Scientist: The target is a DUF2019 domain-containing protein from Eubacteriales, possibly just one domain of it: MKDISKIIEDYRNSAVNHWKASCEGDHKTANKYYSRLTKIYKLFLGNREILESVLPQLINDNDYAVQTWASAHSLGLGFMKDEAESRLLFISNLPANEAPSFEAKMTLKVWKDKGTLTF

The starting nanobody, numbered sequentially along its chain, is: QVQLVESGGGLVQSGDSLRLSCTASGRISSFYYFGWYRQAPGKRRELVADIWESGSTDYADSVKGRFTISRDNTKDTVYLQMNSLKPEDTAVYYCNAFKGSGIPQYWGKGTQVTVSS

This is the structural model for those sequences.
């Protein structure tokens, strides 16, 4: 039995804490939350119903770190690609102290260079 | 989980050279990007140099001509050769890498470089 609300909250918490830890130079915490987000990504790969129930609202989350992670995962999954690209482009132009604009820019660069993302 | 370990830092005098190493617990050939960053006390972390899978490199203006980034896939190590060191290069130096997402995936714990006059 899958708890969609739990997956959404785990994703949000992981994305927010990954960015906070990255900004603080806390390498252990950042790597931990990256790994947790990768596990959720693998769940999306294995279950289309979960992907479709979870990712659309995460792309539209209020938090820019959540939006960035969700948009990157969506590109890697081939899901809502136009919206995900537009979201990352928007975030990439925000001030670095307000959003993970560097991360969004780098994700778009890899996407444009390779046509795929891996996690 | 991949781990990155920085080494090679230390206390040196102005004009000296150091070589930093970043060793990955996995194969570095699987990464699209490695970056060296630094953070001095009271300042934001800044990019120093990076190297892409293509071999393309970029450098902060403050280090161009003095620092060189390189990679050795046989040793799973990325290097930062730092020549003509200045007191303003004093910082903790961090290695960063990602495989294909563009989101910083792995950070090392840092190595201290202190350059005295």
């Amino acid at each position: 039995m899958k708890d969609i609300s739990k997956i959404i909250e785990d994703y949000r918490n992981s994305a927010v804490n990954h960015w906070k830890a990255s900004c603080e130079g806390d390498h252990k915490t950042a790597n931990k939350y990256y790994s947790r987000l990768t596990k959720i990504y693998k769940l999306f790969l294995g279950n289309r119903e979960i992907l479709e129930s979870v990712l659309p609202q995460l792309i539209n989350d209020n938090d820019y770190a959540v939006q960035t992670w969700a948009s990157a995962h969506s590109l890697g999954l081939g899901f809502m690609k136009d919206e995900a690209e537009s979201r990352l482009l928007f975030i990439s132009n925000l001030p670095a102290n307000e959003a993970p604009s560097f991360e969004a820019k780098m994700t778009l660069k890899v996407w444009k260079d390779k046509g795929t993302l891996t996690f | 989980q991949v781990q990155l370990v920085e080494s090679g830092g230390g206390l040196v005098q102005s004009g000296d050279s150091l070589r930093l190493s970043c060793t990955a617990s996995g194969r570095i050939s699987s990464f699209y990007y490695f970056g060296w960053y630094r953070q001095a006390p009271g300042k934001r972390r800044e990019l120093v140099a990076d190297i892409w899978e293509s071999g393309s490199t970029d450098y902060a203006d403050s280090v161009k001509g003095r620092f060189t980034i390189s990679r050795d896939n046989t040793k799973d190590t990325v290097y930062l050769q730092m020549n003509s060191l200045k007191p303003e290069d004093t910082a903790v130096y961090y290695c960063n890498a990602f495989k294909g997402s563009g989101i910083p995936q792995y950070w090392g714990k840092g190595t201290q470089v202190t350059v005295s006059s």

Where do they meet?

Colleague: On a largely helical surface. The binder's CDR3 reaches target Tyr34, Trp69, Thr107 and Thr118, while CDR1 and CDR2 lie against target Met106, Lys109, Val110 and Lys114. The framework touches target Ser22 and His27. All structures and outcomes here are computed, with no experimental measurement behind them.

Scientist: What happens with tyrosine 33 to arginine in CDR1 and glycine 102 to leucine in CDR3?

Colleague: Computed binding drops sharply, leaving no reliable pose. Tyr33 originally rests on target Met106, and Gly102 skims target Glu103, Met106, Thr107 and Val110. Leucine may crowd that spot, but either mutation could be responsible.

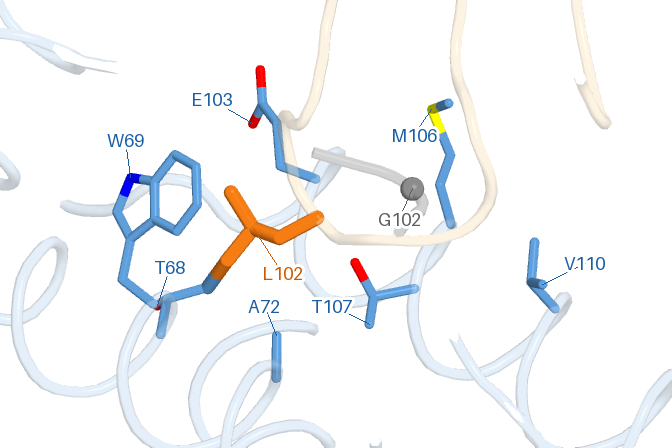
Glycine 102 to leucine near target Met106 and Thr107, with the old side chain gray, the new one orange and target residues blue. Throughout, dashed lines are the polar contacts of just the one model drawn; the description keeps to bonds found in a majority of the models.

Scientist: And phenylalanine 98 to glutamate with isoleucine 103 to phenylalanine, both in CDR3?

Colleague: The calculation favors this pair, which becomes the running best. Phe103 keeps isoleucine's contacts with target Tyr34, Trp69 and Ala72 and adds Thr68 and Glu103, plausibly because a ring suits this aromatic patch. Glu98 gives up phenylalanine's packing against target Met106 and Val110. Binder Arg45 and Gln105 gain hydrogen bonds to target His27 and Asn31, respectively.

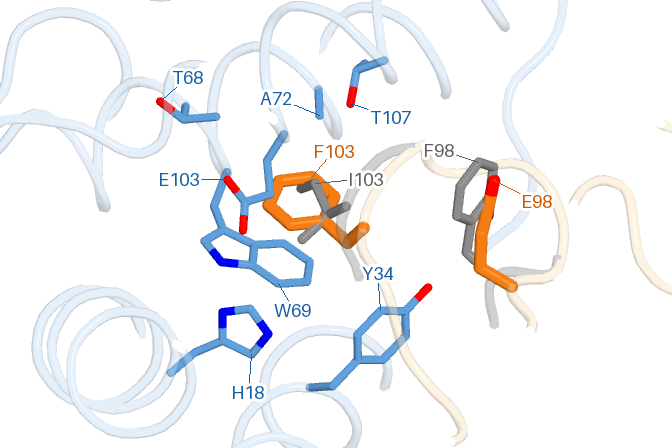
Isoleucine 103 to phenylalanine and phenylalanine 98 to glutamate, with target Tyr34, Trp69 and Ala72.

Scientist: What about tyrosine 33 to arginine with glycine 100 to threonine?

Colleague: That is predicted to be deleterious. Thr100 keeps the backbone hydrogen bond to target Thr118 and bonds further with it, while Arg33 trades target Met106 for Phe102. However, the newly gained bonds to target His27 and Asn31 disappear, so local gains need not help the whole interface.

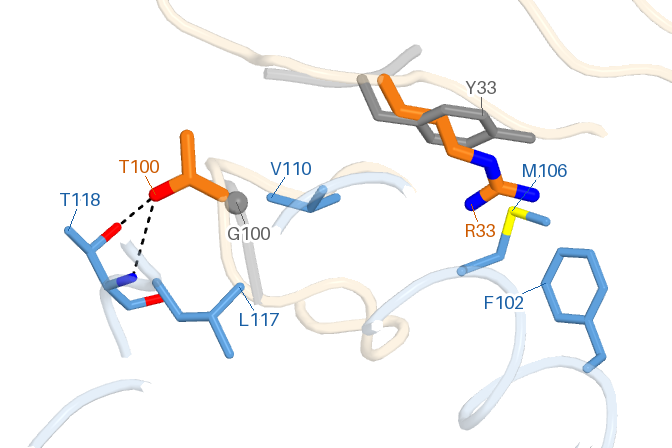
Glycine 100 to threonine and tyrosine 33 to arginine, with target Thr118, Met106 and Phe102.

Scientist: Suppose we change glycine 100 to isoleucine and glycine 102 to arginine?

Colleague: Affinity is expected to fall greatly, and no placement is trustworthy. Glycine allows close approach and unusual backbone angles, which the loop may need to pair with target Thr118 and pass Thr107.

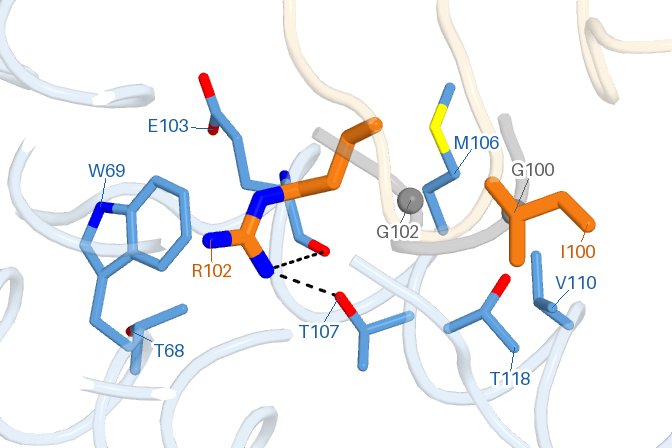
Glycine 100 to isoleucine and glycine 102 to arginine, near target Thr107 and Thr118.

Scientist: How about glycine 100 to glutamate and glycine 102 to serine?

Colleague: They are strongly disfavored by the calculation. Glu100 hydrogen-bonds to target Thr118 and Ser102 presses against target Thr107, but the nanobody shifts. Position 100 loses its backbone pairing, and binder Ser101 loses its backbone bonds to both threonines. Even modest side chains may displace this loop.

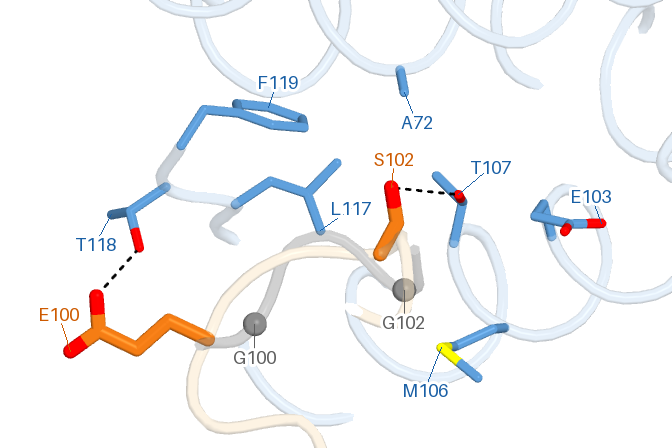
Glycine 100 to glutamate and glycine 102 to serine, beside target Thr107 and Thr118.

Scientist: What do lysine 99 to arginine and glycine 100 to arginine do?

Colleague: Computed binding goes far down, without a dependable pose. Lys99 only brushes target Thr118, and arginine preserves its charge, so I suspect the bulk added at 100, where the backbone pairs with that residue.

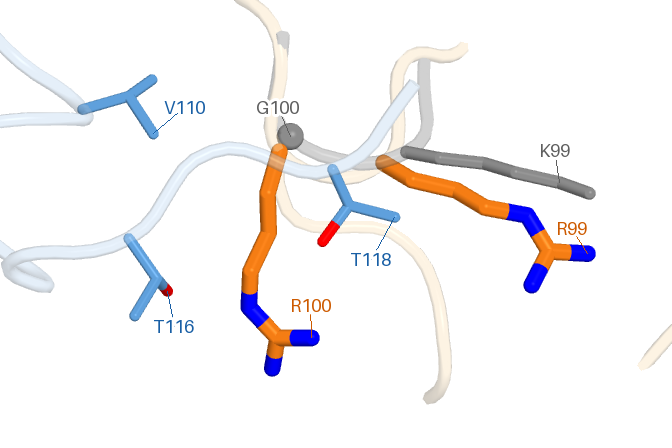
Lysine 99 and glycine 100 each changed to arginine, near target Thr116 and Thr118.

Scientist: And lysine 99 to asparagine with glycine 102 to asparagine?

Colleague: The prediction is highly deleterious, with no convincing complex to inspect. Asparagine can often adopt glycine-like backbone angles, so the trouble may be space beside target Met106 and Thr107, though losing the lysine could also matter.

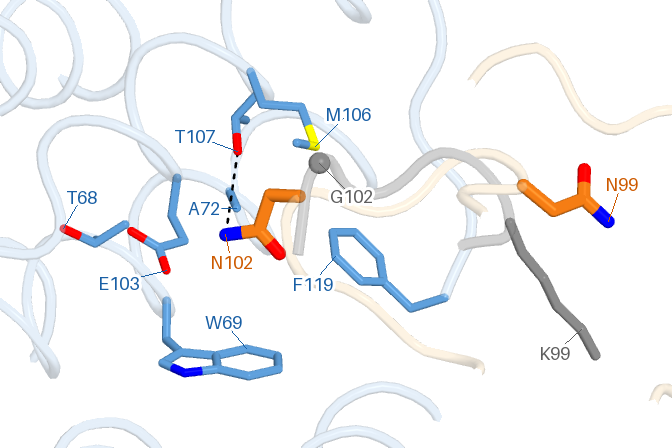
Lysine 99 and glycine 102 each changed to asparagine, with target Met106 and Thr107.

Scientist: Take glycine 100 to phenylalanine and serine 101 to arginine.

Colleague: These are expected to reduce affinity severely, and the pose is unresolved. In the running best, Ser101 hydrogen-bonds to target Tyr34, Thr107 and Thr118 and nestles against Phe119. Large side chains probably fit this close-set segment poorly.

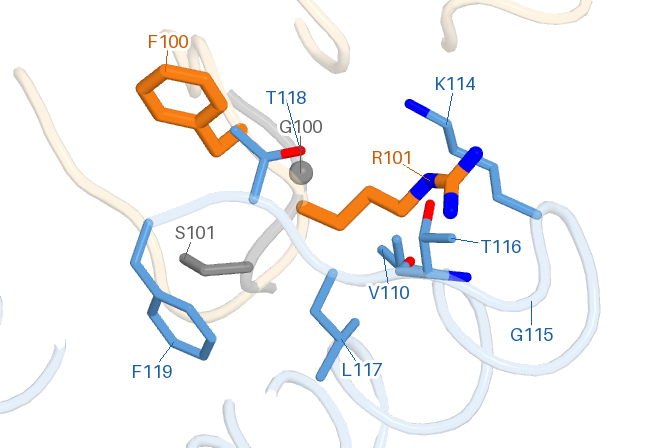
Glycine 100 to phenylalanine and serine 101 to arginine, overlaid on the earlier design's pose near target Thr118 and Phe119.

Scientist: What if it's glycine 100 to arginine and serine 101 to glycine?

Colleague: The calculation heavily disfavors that and settles on no clear pose. Glycine at 101 removes the hydroxyl that bonds to target Tyr34, and the space freed apparently cannot compensate for arginine beside target Thr118.

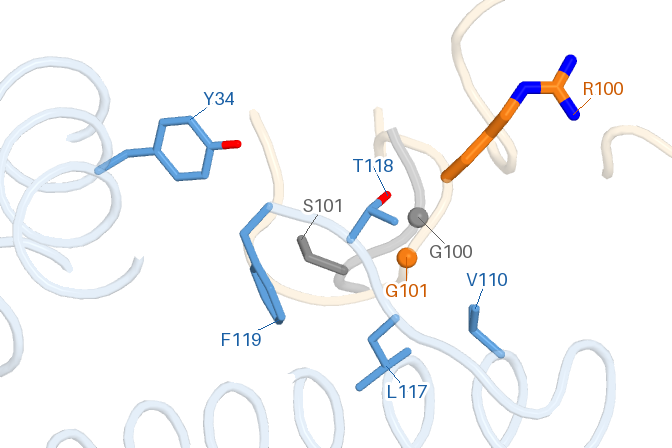
Glycine 100 to arginine and serine 101 to glycine, with target Tyr34 and Thr118.

Scientist: In CDR1 and CDR2, what about tyrosine 32 to valine and glutamate 53 to tryptophan?

Colleague: Computed binding falls steeply, and the docking is uncertain. Tyr32 covers target Val110 and Lys114 and hydrogen-bonds to Asp113, while Glu53 starts with a salt bridge to target Lys114. The replacements offer neither hydroxyl nor charge, which may explain the loss.

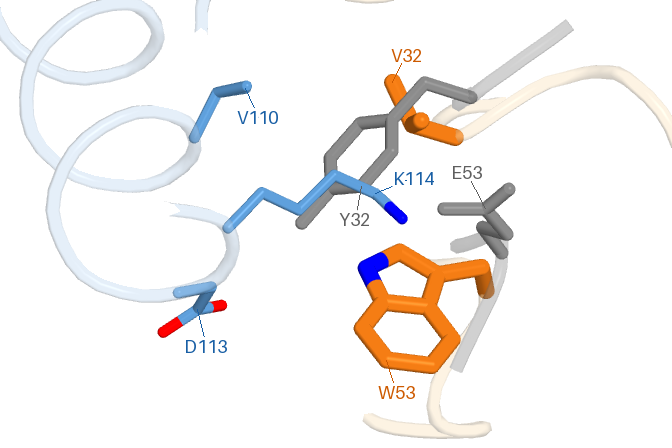
Tyrosine 32 to valine and glutamate 53 to tryptophan, by target Val110, Asp113 and Lys114.

Scientist: How does glycine 102 to arginine fare with tyrosine 106 to methionine?

Colleague: It is predicted to be very deleterious, with no credible pose. Binder Tyr106 merely grazes target Asn31, so suspicion falls on arginine crowding the target helix around Thr107.

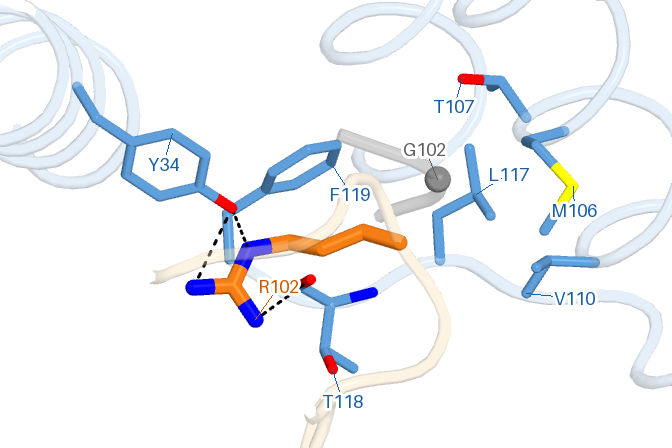
Glycine 102 to arginine, near target Met106, Thr107 and Val110.

Scientist: And tryptophan 52 to glutamine with serine 101 to glycine?

Colleague: That pair is predicted to be about neutral, so the running best stands. Gln52 loses tryptophan's packing against target Met106 and Lys109, but binder Asp50 and Asp58 form salt bridges with that lysine, perhaps compensating. Gly101 drops the contacts with target Tyr34 and Phe119 yet keeps its backbone bonds to Thr107 and Thr118. This suggests Arg100 is the greater liability in the earlier trial with Gly101.

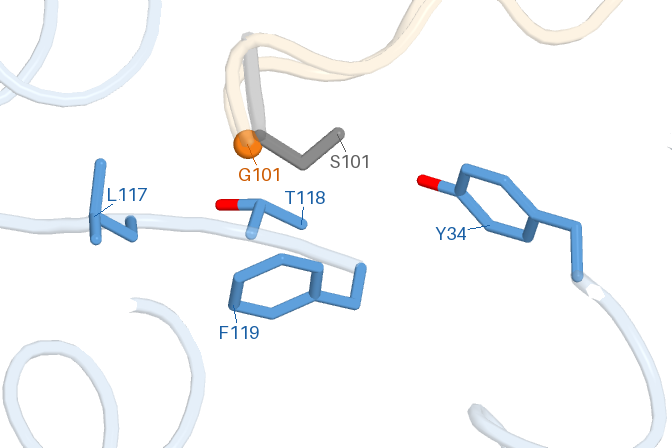
Serine 101 to glycine, with target Tyr34, Thr118 and Phe119.

Scientist: What comes of glycine 102 to valine and glutamine 105 to leucine?

Colleague: A large reduction in expected affinity, and no firm pose. Gln105 lies against target Tyr34 and bonds to Asn31 through its backbone, which leucine could in principle also do. Branched valine in the narrow space at 102 seems the likelier cause.

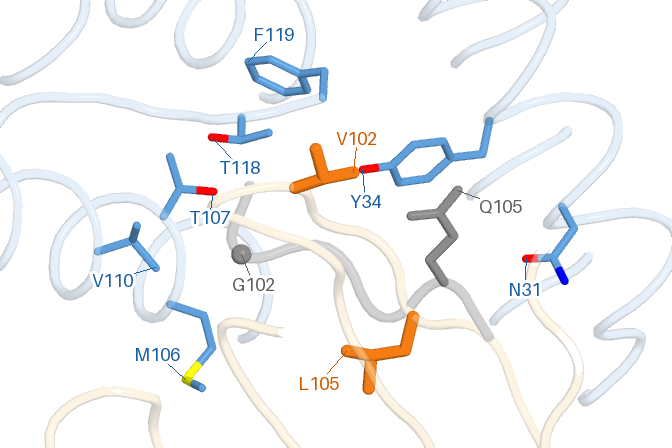
Glycine 102 to valine and glutamine 105 to leucine, overlaid on the earlier design's pose near target Asn31, Tyr34 and Thr107.

Scientist: What about tyrosine 33 to phenylalanine and phenylalanine 103 to leucine?

Colleague: Computed binding goes up substantially, making this the running best. Leu103 retains only target Trp69 and Glu103, and Phe33 hardly reaches Met106. In the framework, Arg44 and Arg45 gain hydrogen bonds to the backbones of target Ala96 and Ser22, and Leu47 meets target Phe102, while the Arg45 bond to His27 and the Gln105 bond to Asn31 go. Smaller side chains might let the framework settle better, but the contacts don't clearly explain so large a gain.

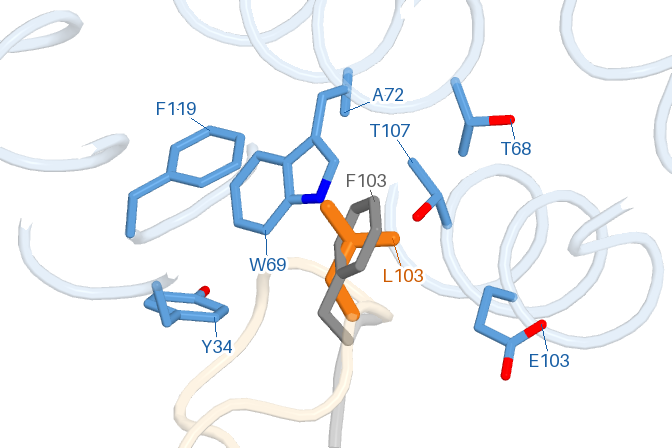
Phenylalanine 103 to leucine, with target Tyr34, Trp69 and Glu103.

Scientist: And tryptophan 52 to leucine with serine 101 to glutamate?

Colleague: Those mutations are strongly disfavored by the calculation, which finds no reliable arrangement. Since the earlier variant with Gln52 holds up, I suspect Glu101, which would put a longer, charged side chain beside target Tyr34 and Phe119.

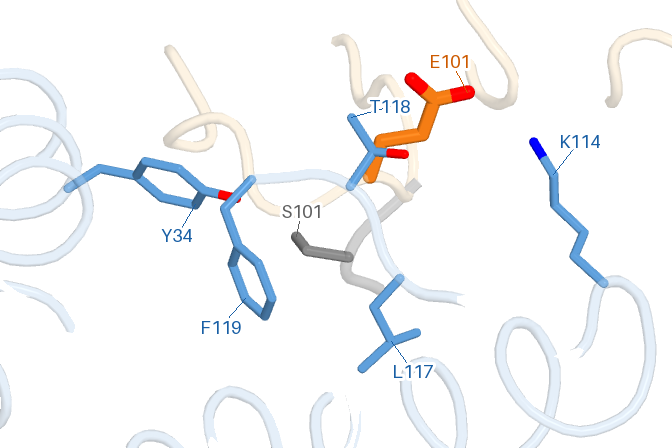
Serine 101 to glutamate, overlaid on the earlier design's pose near target Tyr34 and Phe119.

Scientist: What happens with serine 56 to arginine in CDR2 and glutamate 98 to valine?

Colleague: Predicted affinity declines markedly. Ser56 has no lasting target contact, whereas Arg56 brings a positive charge near target Lys109, probably causing repulsion. Val98 only grazes target Met106. Binder Arg44 loses its hydrogen bond to target Ala96, and Trp107 loses those to target Ser22 and Asn31.

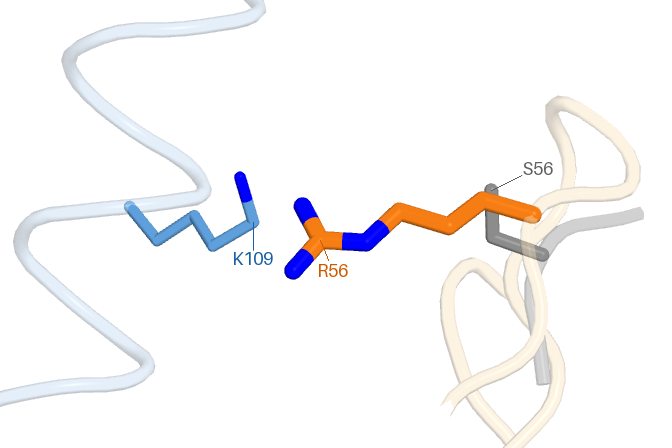
Serine 56 to arginine, beside target Lys109.

Scientist: Which design comes out best overall?

Colleague: The one carrying tyrosine 33 to phenylalanine, phenylalanine 98 to glutamate and isoleucine 103 to leucine. Its predicted binding is far better than the starting design's, with moderate confidence in the interface. Its sequence is: QVQLVESGGGLVQSGDSLRLSCTASGRISSFYFFGWYRQAPGKRRELVADIWESGSTDYADSVKGRFTISRDNTKDTVYLQMNSLKPEDTAVYYCNAEKGSGLPQYWGKGTQVTVSS

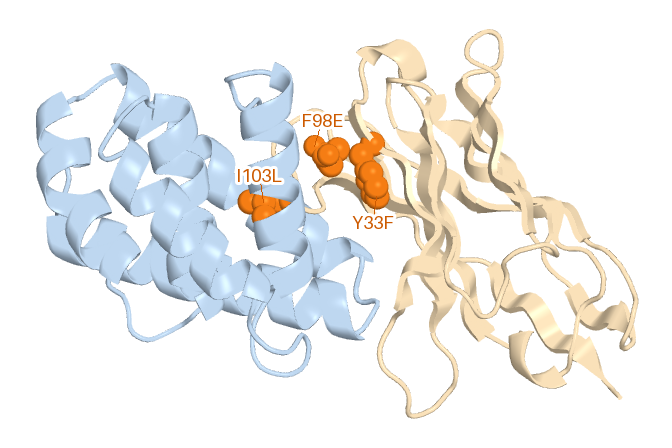
The final complex, with the target pale blue, the binder pale orange and side chains that differ from the start as orange spheres.

Scientist: So what does this target want from a binder?

Colleague: The predictions favor a slim CDR3 whose backbone bonds to target Thr107 and Thr118, with glycine at 100 and 102 and serine, or possibly glycine, at 101. They favor a hydrophobic residue at 103 against target Trp69, with leucine in the best design, alongside Phe33 and Glu98. Binder Tyr32 and Trp52 cover the target helix from Met106 to Lys114, although Trp52 appears replaceable. Framework Arg44, Arg45 and Trp107 supply hydrogen bonds, and Leu47 supplies nonpolar contact.

The calculations argue against larger side chains at 100 through 102, arginine at 33, positive charge near target Lys109, and removing Tyr32 and Glu53 together. Every trial pairs mutations, so each single-position preference remains an inference.